Interviewer: Which surface of the target does this nanobody cover?

Designer: It covers a patch of loops, strand residues and a short helix on a metazoan nuclear receptor 2C2-associated protein-like target. Exposed backbone and hydrophobic side chains lie there among charged groups. Every structure and binding effect we discuss is computed, not measured.

Interviewer: The target's sequence is: MTDSLLASARVSVSSVLNRNVKEFGKQFLIDGSDETCWNSDEGLPQWVLLRFLHPVLIARLCVRFQGGFAGRECHLEGGDSPQTLRRLADFYPEDVNALQTFDVRAQQPVSVARLVFASSTDFYGRVVVYSLDLLGDCA

The starting nanobody is: QVQLQESGGGLVQPGGSLRLSCAASGTFSNLYYAGWYRQAPGKERELVASINRGGRTHYAESVEGRFTISRDNVKNTLYLQMNSLKPEDTAMYYCRDAVSDSWGQGTQVTVSS

The predicted pose of the binder on its target:
């Protein structure tokens, strides 16, 4: 089993509901609490960008949504910079509050990854995420 | 803006112990996801241990079983208990808050016989 890659990452998000970072910000993706979450604003796509301190080989991703605000058509991108990202894997979460795990098995190390929620189960294009993890190895 | 201050480094003999502290202050000093990193001369900075606010920890293979990361959420302080120290553990040790991507100035740990 591979280890979490988030300790080596800087995280940013596409949007925060009403720009209220104190209540809905990115810190709640990774804080380990079941009661706090990142809330995006309206619109698509929504995304989470991760910049790693060193290249990583991504094997799996884990995500927990709020039901009614789940990503539907989603993909993981990766590359050497935010400007050179390539699609690595597609994933299609269920609209449930349970932790969901997806095998990615990226073939090449990356320094930057982005999870893209291209569509949402929410009519207005919001996502609500209680936790996010990427599992893999340092390259 | 969070500010991080490490302390507790020093010179110890192999097999010895040290406890590092990292005090967080300033705006957003809650350390939602934080860790210890180290850099030896001529090497890249590497993750040693991390912990989120919910208490989930991770350790580098080279220190697992010997080091313990912990936190005090009232004091916003991060700790690293280092036991069974080896010469290979000699490095500058840095505290980092992943949310703000803030680093401390570092504290030197030297393990030498």
């Amino acid at each position: 089993m591979t280890d979490s890659l988030l300790a080596s990452a800087r995280v940013s998000v596409s949007s925060v509901l009403n720009r209220n970072v104190k209540e809905f910000g990115k810190q709640f993706l990774i804080d380990g609490s079941d009661e706090t979450c990142w809330n995006s604003d309206e619109g698509l796509p929504q995304w989470v960008l991760l910049r790693f301190l060193h290249p990583v080989l991504i094997a799996r991703l884990c995500v927990r949504f709020q039901g009614g605000f789940a990503g539907r058509e989603c993909h993981l991108e990766g590359g050497d910079s935010p400007q050179t990202l390539r699609r690595l894997a597609d994933f299609y979460p269920e609209d449930v509050n349970a932790l969901q795990t997806f095998d990615v098995r990226a073939q090449q190390p990356v320094s930057v990854a982005r999870l893209v929620f291209a569509s949402s189960t929410d009519f207005y294009g919001r996502v609500v995420v209680y936790s996010l993890d990427l599992l893999g190895d340092c390259a | 803006q969070v500010q991080l201050q490490e302390s507790g480094g020093g010179l110890v003999q192999p097999g010895g112990s040290l406890r590092l502290s990292c005090a967080a202050s300033g705006t957003f000093s809650n350390l939602y996801y934080a860790g210890w990193y180290r850099q030896a001369p001529g090497k890249e900075r590497e993750l040693v241990a991390s912990i989120n606010r919910g208490g989930r920890t991770h350790y580098a293979e080279s220190v697992e079983g010997r080091f313990t990361i912990s936190r005090d959420n009232v004091k916003n302080t991060l700790y690293l208990q280092m036991n069974s120290l080896k010469p290979e553990d000699t490095a500058m040790y840095y505290c980092r808050d992943a949310v703000s991507d803030s680093w401390g100035q570092g504290t030197q740990v030297t393990v030498s016989s």

How do they meet?

Designer: Numbering runs sequentially along each chain, without an antibody scheme. The binder's CDR1 loop lies against the target's helix, CDR2 meets target D3, D31 and D133, and CDR3 reaches target A7, A9 and R10. Framework residues touch target A7 and L53. Each design is made from and compared with the baseline, the best so far.

Interviewer: What happens with N to S at position 52 and D to N at 101?

Designer: Binder N52 rests against target D31, and D101 forms a salt bridge with target R10. Predicted binding is sharply reduced, and no reliable pose emerges. Losing the charge pair may matter, but the two changes cannot be separated.

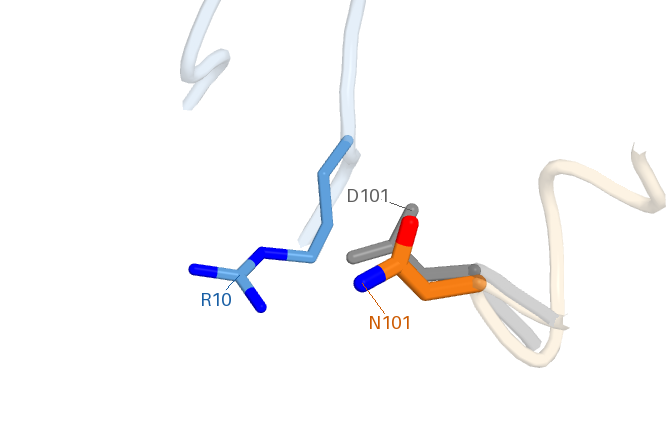
D to N at 101 is overlaid on the earlier pose near target R10, with the old side chain gray, the new one orange and target residues blue. Throughout, dashed lines are the polar contacts of just the one model drawn; some don't hold up in repeat predictions, and the text doesn't count them.

Interviewer: And G to L at position 54, again with D to N at 101?

Designer: Binder G54 shares a backbone hydrogen bond with target D31, while D101 pairs with target R10. This design comes out far behind in the prediction, with no dependable placement. The recurring change at 101 is a suspect, though leucine could also disturb CDR2.

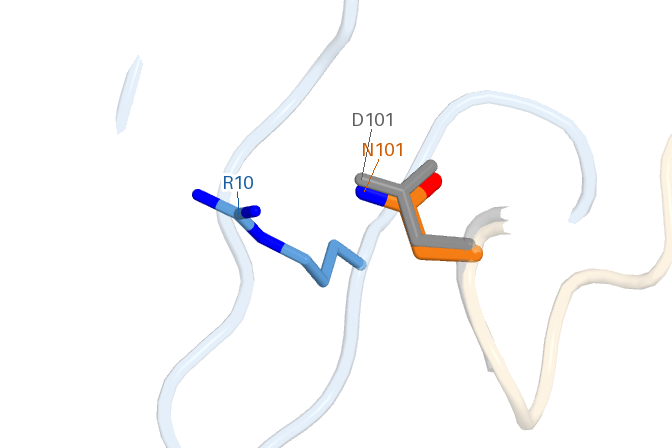
This design's D to N at 101 is laid onto the earlier pose beside target R10.

Interviewer: What about Y to R at position 33 with R to Y at 56?

Designer: Binder Y33 touches target L6, A7 and I30, and R56 forms a salt bridge with target D133. Computed binding goes down steeply, leaving the pose uncertain. Either a charge on that hydrophobic patch or the missing salt bridge could be responsible.

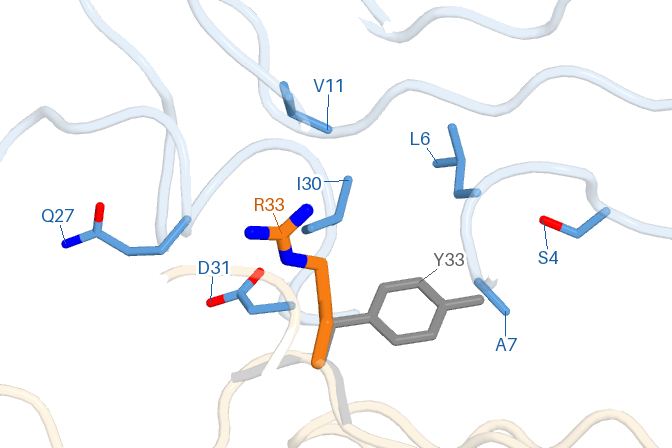
Y to R at 33 is superimposed on the earlier pose near target L6, A7 and I30.

Interviewer: How about D to I at position 101 alone?

Designer: This replaces the aspartate paired with target R10. The modelled interaction gets weaker, and the new contacts cannot be trusted. Isoleucine offers no negative charge, which suggests that attraction to the arginine matters.

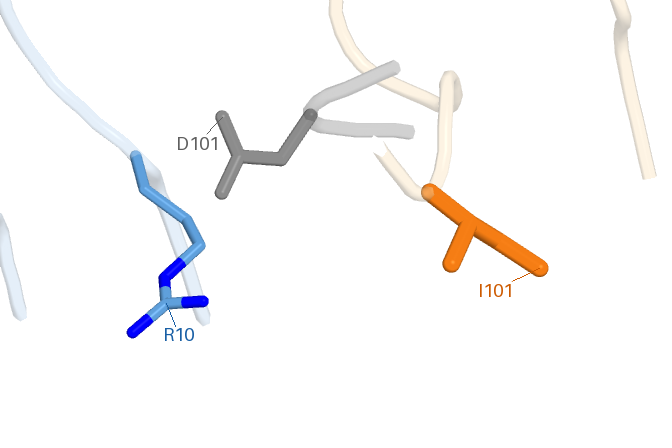
D to I at 101 appears on the earlier pose with target R10.

Interviewer: And N to T at position 52?

Designer: The asparagine lies against target D31. Predicted binding is reduced, so the starting sequence remains the baseline. There is no convincing pose to explain why, though a short, branched side chain may fit poorly here.

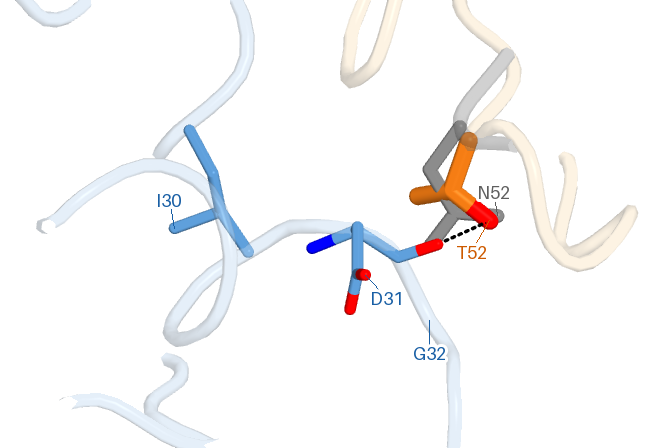
N to T at 52 is shown with target I30, D31 and G32.

Interviewer: What does H to Q at position 58 do?

Designer: This CDR2 histidine touches target D3. Computed binding goes up substantially, and the design becomes the baseline. Glutamine keeps that contact, touches target S4 and hydrogen-bonds to its backbone, while binder R96 gains contact with target L53. The flexible amide probably reaches a partner that the ring cannot.

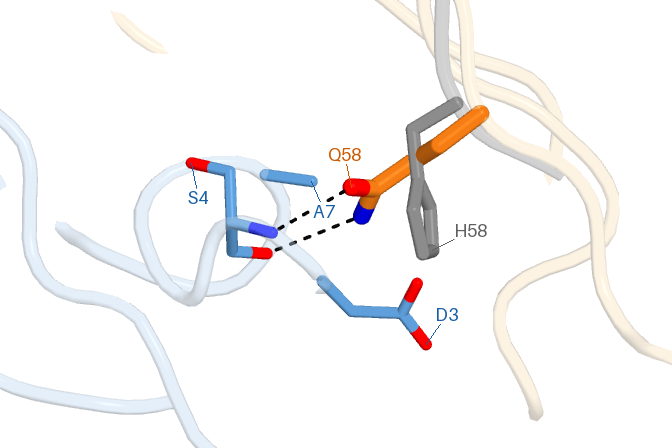
H to Q at 58 is drawn beside target D3, S4 and A7.

Interviewer: What about Y to L at position 33 with N to R at 52?

Designer: The tyrosine covers target L6, A7 and I30, and the asparagine meets target D31. The pair comes out ahead in the prediction, and both changes carry forward.

Binder L33 keeps target L6 and I30. Binder R52 lies against target D31 and G32, hydrogen-bonds to S4 and the I30 backbone, and forms a salt bridge with D133. A long, positive side chain seems well suited to this acidic area, but neither change is tested alone, so the credit belongs to the pair.

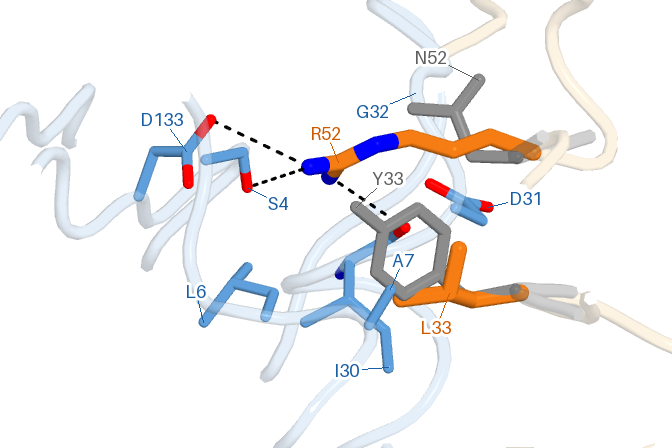
N to R at 52 and Y to L at 33 appear among target S4, L6, I30, D31 and D133.

Interviewer: And R to K at position 53?

Designer: The arginine bonds to target D31, backbone to backbone. Predicted binding is essentially unchanged, and the baseline stays. Lysine keeps that bond, which presumably depends little on the side chain. Elsewhere, binder D101 regains its salt bridge to target R10, absent from the current baseline's model.

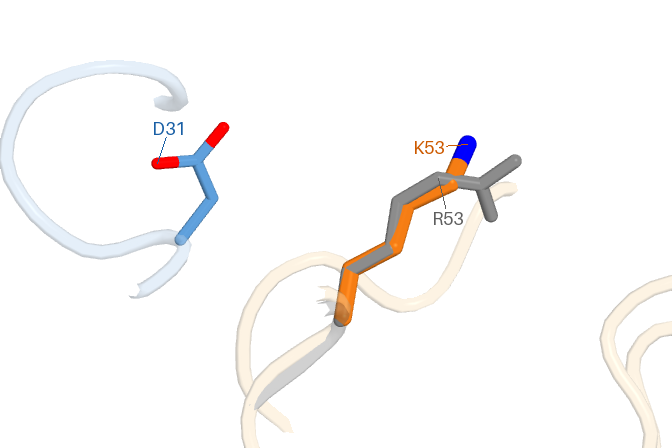
R to K at 53 is shown next to target D31.

Interviewer: How does R to Y at position 96 fare?

Designer: This CDR3 arginine hydrogen-bonds to the backbone of target A7 and A9 and touches L53. The modelled interaction weakens. Tyrosine retains only the L53 contact. Binder L33 picks up target A7 and binder Y37 bonds to target S8, but these apparently cannot replace the lost backbone bonds.

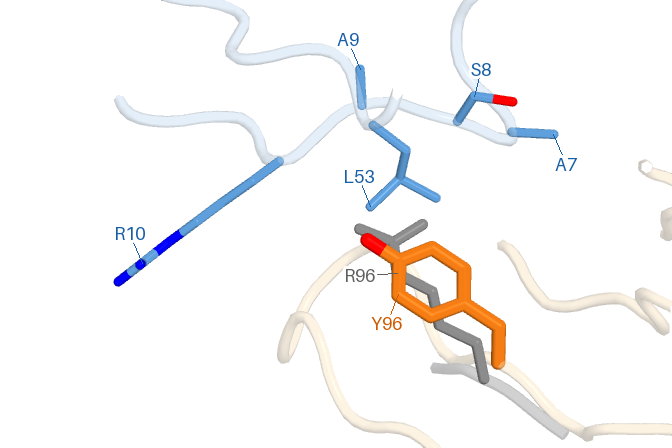
R to Y at 96 is drawn with target A7, S8, A9 and L53.

Interviewer: What about Q to N at position 58?

Designer: Glutamine touches target D3 and bonds to the S4 backbone. Computed binding drops a long way. Asparagine contacts and hydrogen-bonds to D3 but misses S4, probably because it is one carbon shorter. The drop comes despite binder L33 touching target A7 and binder D101 recovering its salt bridge.

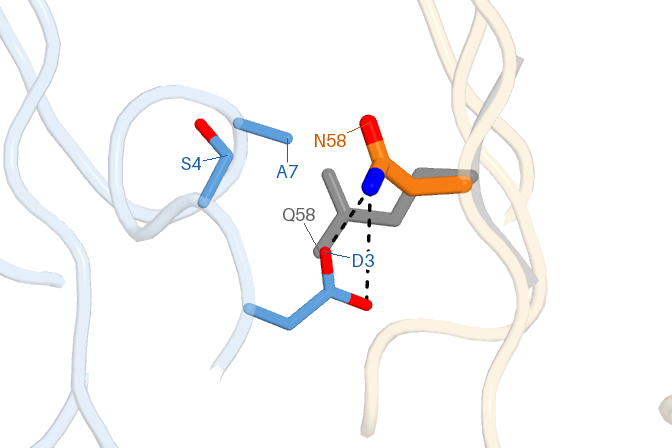
Q to N at 58 appears alongside target D3, S4 and A7.

Interviewer: And Q to H at that position?

Designer: Again we start from glutamine's contacts with target D3 and S4. The design falls far behind in the prediction. Histidine touches only D3, with the same gains elsewhere as asparagine. Both replacements lose the S4 backbone bond, strengthening the case that it matters.

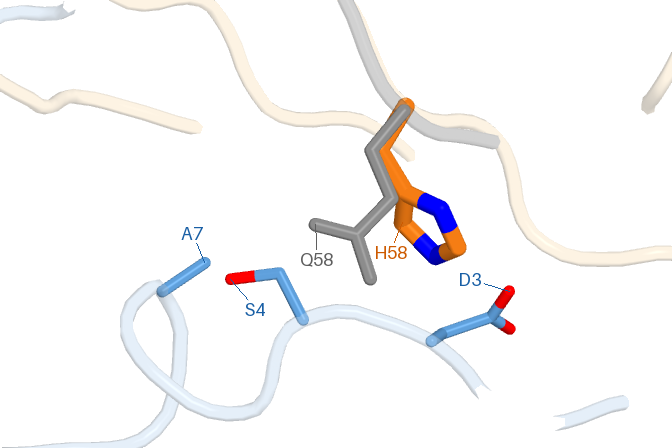
Q to H at 58 is pictured with target D3, S4 and A7.

Interviewer: What follows from D to R at position 101?

Designer: In this baseline, the aspartate rests against target R10. Predicted binding is greatly reduced, with no trustworthy pose. Repulsion between the two arginines is a plausible cause.

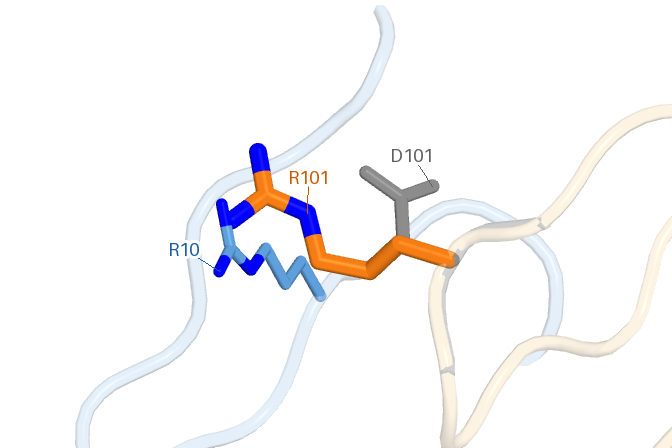
D to R at 101 is overlaid on the earlier pose by target R10.

Interviewer: How about A to V at position 98?

Designer: This CDR3 alanine only grazes target A9. The modelled interaction gets stronger, and valine joins the baseline. It sits against target A7, and binder D101 again forms its salt bridge with target R10. The extra hydrophobic bulk probably fills space that alanine leaves open.

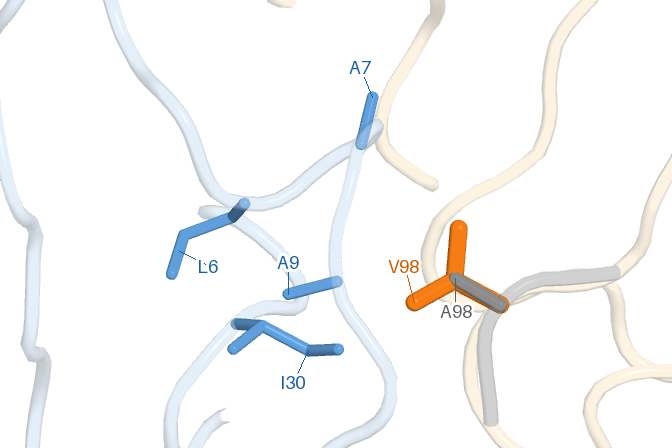
A to V at 98 is shown among target L6, A7, A9 and I30.

Interviewer: And Y to H at position 32?

Designer: This CDR1 tyrosine lies across target Q27, F28 and D31. Computed binding holds about level, so tyrosine stays. Histidine keeps the same partners, suggesting that a smaller ring can serve here.

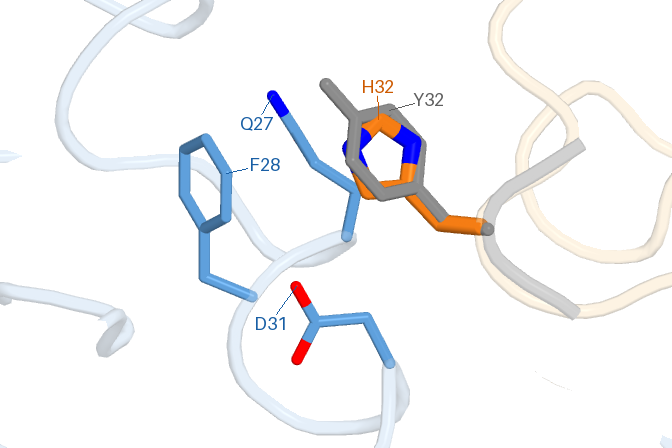
Y to H at 32 appears with target Q27, F28 and D31.

Interviewer: What does V to Y at position 99 do?

Designer: The valine touches target Q27. The prediction is roughly a tie, and the change is not kept. Tyrosine reaches target K26 as well, and binder V98 gains target I30, but binder Y32 loses target F28. The gains and the loss may cancel.

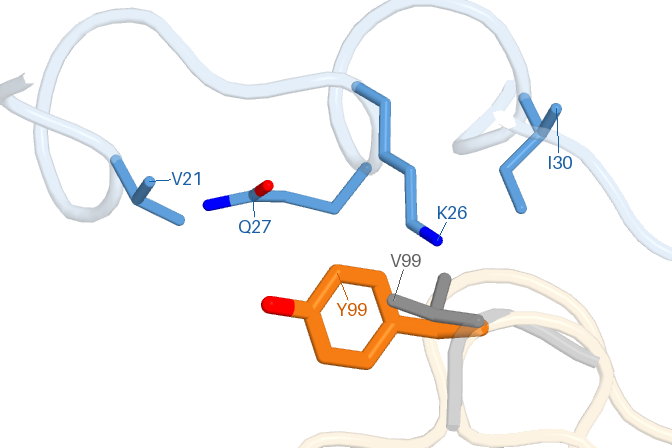
V to Y at 99 is drawn near target K26, Q27 and I30.

Interviewer: What about Y to T at position 32?

Designer: The ring spans target Q27, F28 and D31. The modelled interaction becomes much weaker. Threonine keeps only D31. Although binder V99 gains target I30, binder R52 stops packing against target D31 and G32, and binder R53 loses its backbone bond. A ring at 32 may therefore help seat CDR2 as well as cover the helix.

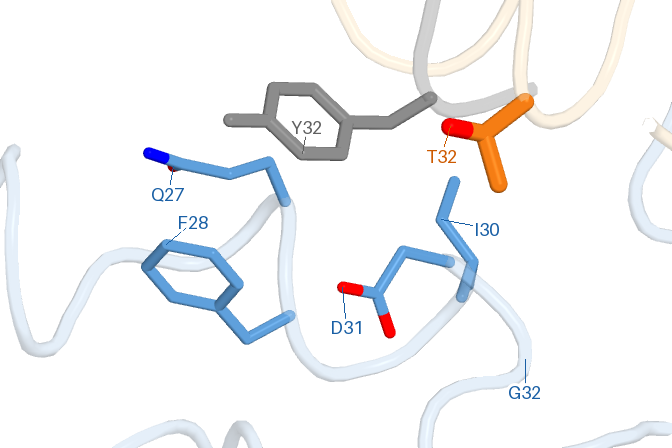
Y to T at 32 is pictured beside target Q27, F28, D31 and G32.

Interviewer: And D to R at position 101, now with binder V98 present?

Designer: Here the aspartate both touches target R10 and forms a salt bridge with it. Computed binding again goes down sharply, and the placement is unresolved. Putting like charges together remains the likely reason.

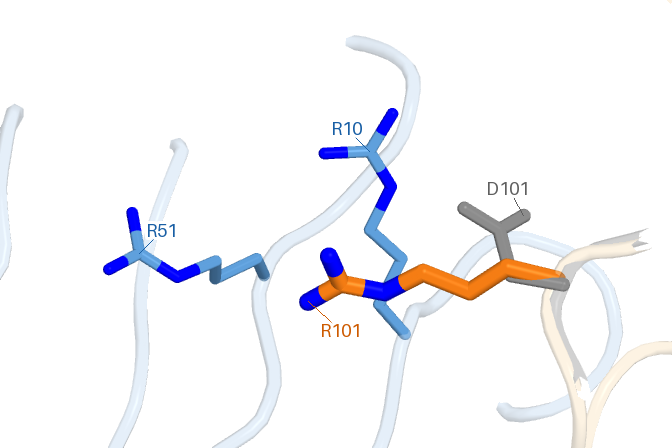
D to R at 101 is laid onto the earlier pose near target R10 and R51.

Interviewer: How does R to K at position 96 fare?

Designer: Arginine bonds to the backbone of target A7 and A9. Lysine comes out behind in the prediction, only brushing those residues. Charge alone seems insufficient, and arginine's broad, hydrogen-donating tip probably supplies what both lysine and tyrosine lack.

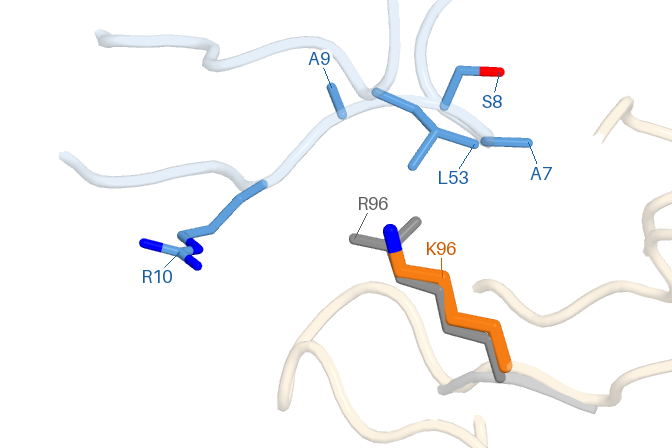
R to K at 96 is shown with target A7, S8, A9 and R10.

Interviewer: Which design is best overall?

Designer: It carries Y to L at 33, N to R at 52, H to Q at 58 and A to V at 98. Predicted binding is greatly improved over the start, and the interface is modelled with confidence.

Its sequence is: QVQLQESGGGLVQPGGSLRLSCAASGTFSNLYLAGWYRQAPGKERELVASIRRGGRTQYAESVEGRFTISRDNVKNTLYLQMNSLKPEDTAMYYCRDVVSDSWGQGTQVTVSS

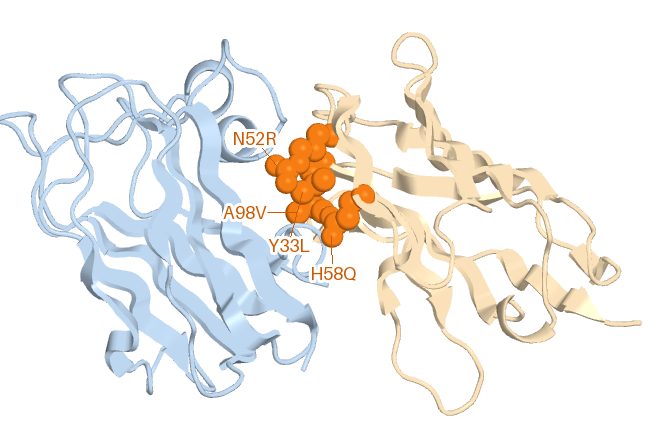
The whole final complex shows the target in pale blue and the binder in pale orange, with side chains that differ from the start as orange spheres.

Interviewer: So what does this target want from a binder?

Designer: The predictions favor side chains that reach its exposed backbone: glutamine at binder position 58 for target S4, and arginine at 96 for target A7 and A9. They favor complementary charges too, with aspartate at 101 facing target R10, and arginine at 52 facing target D133, the latter supported only together with leucine at 33. Valine suits 98, and a ring, tyrosine or histidine, suits 32. Binder positions 53 and 99 tolerate the replacements tried.

The predictions argue against shortening the amide at 58 or restoring histidine there, swapping the arginine at 96 even for lysine, threonine at 32 or 52, and removing or reversing the negative charge at 101.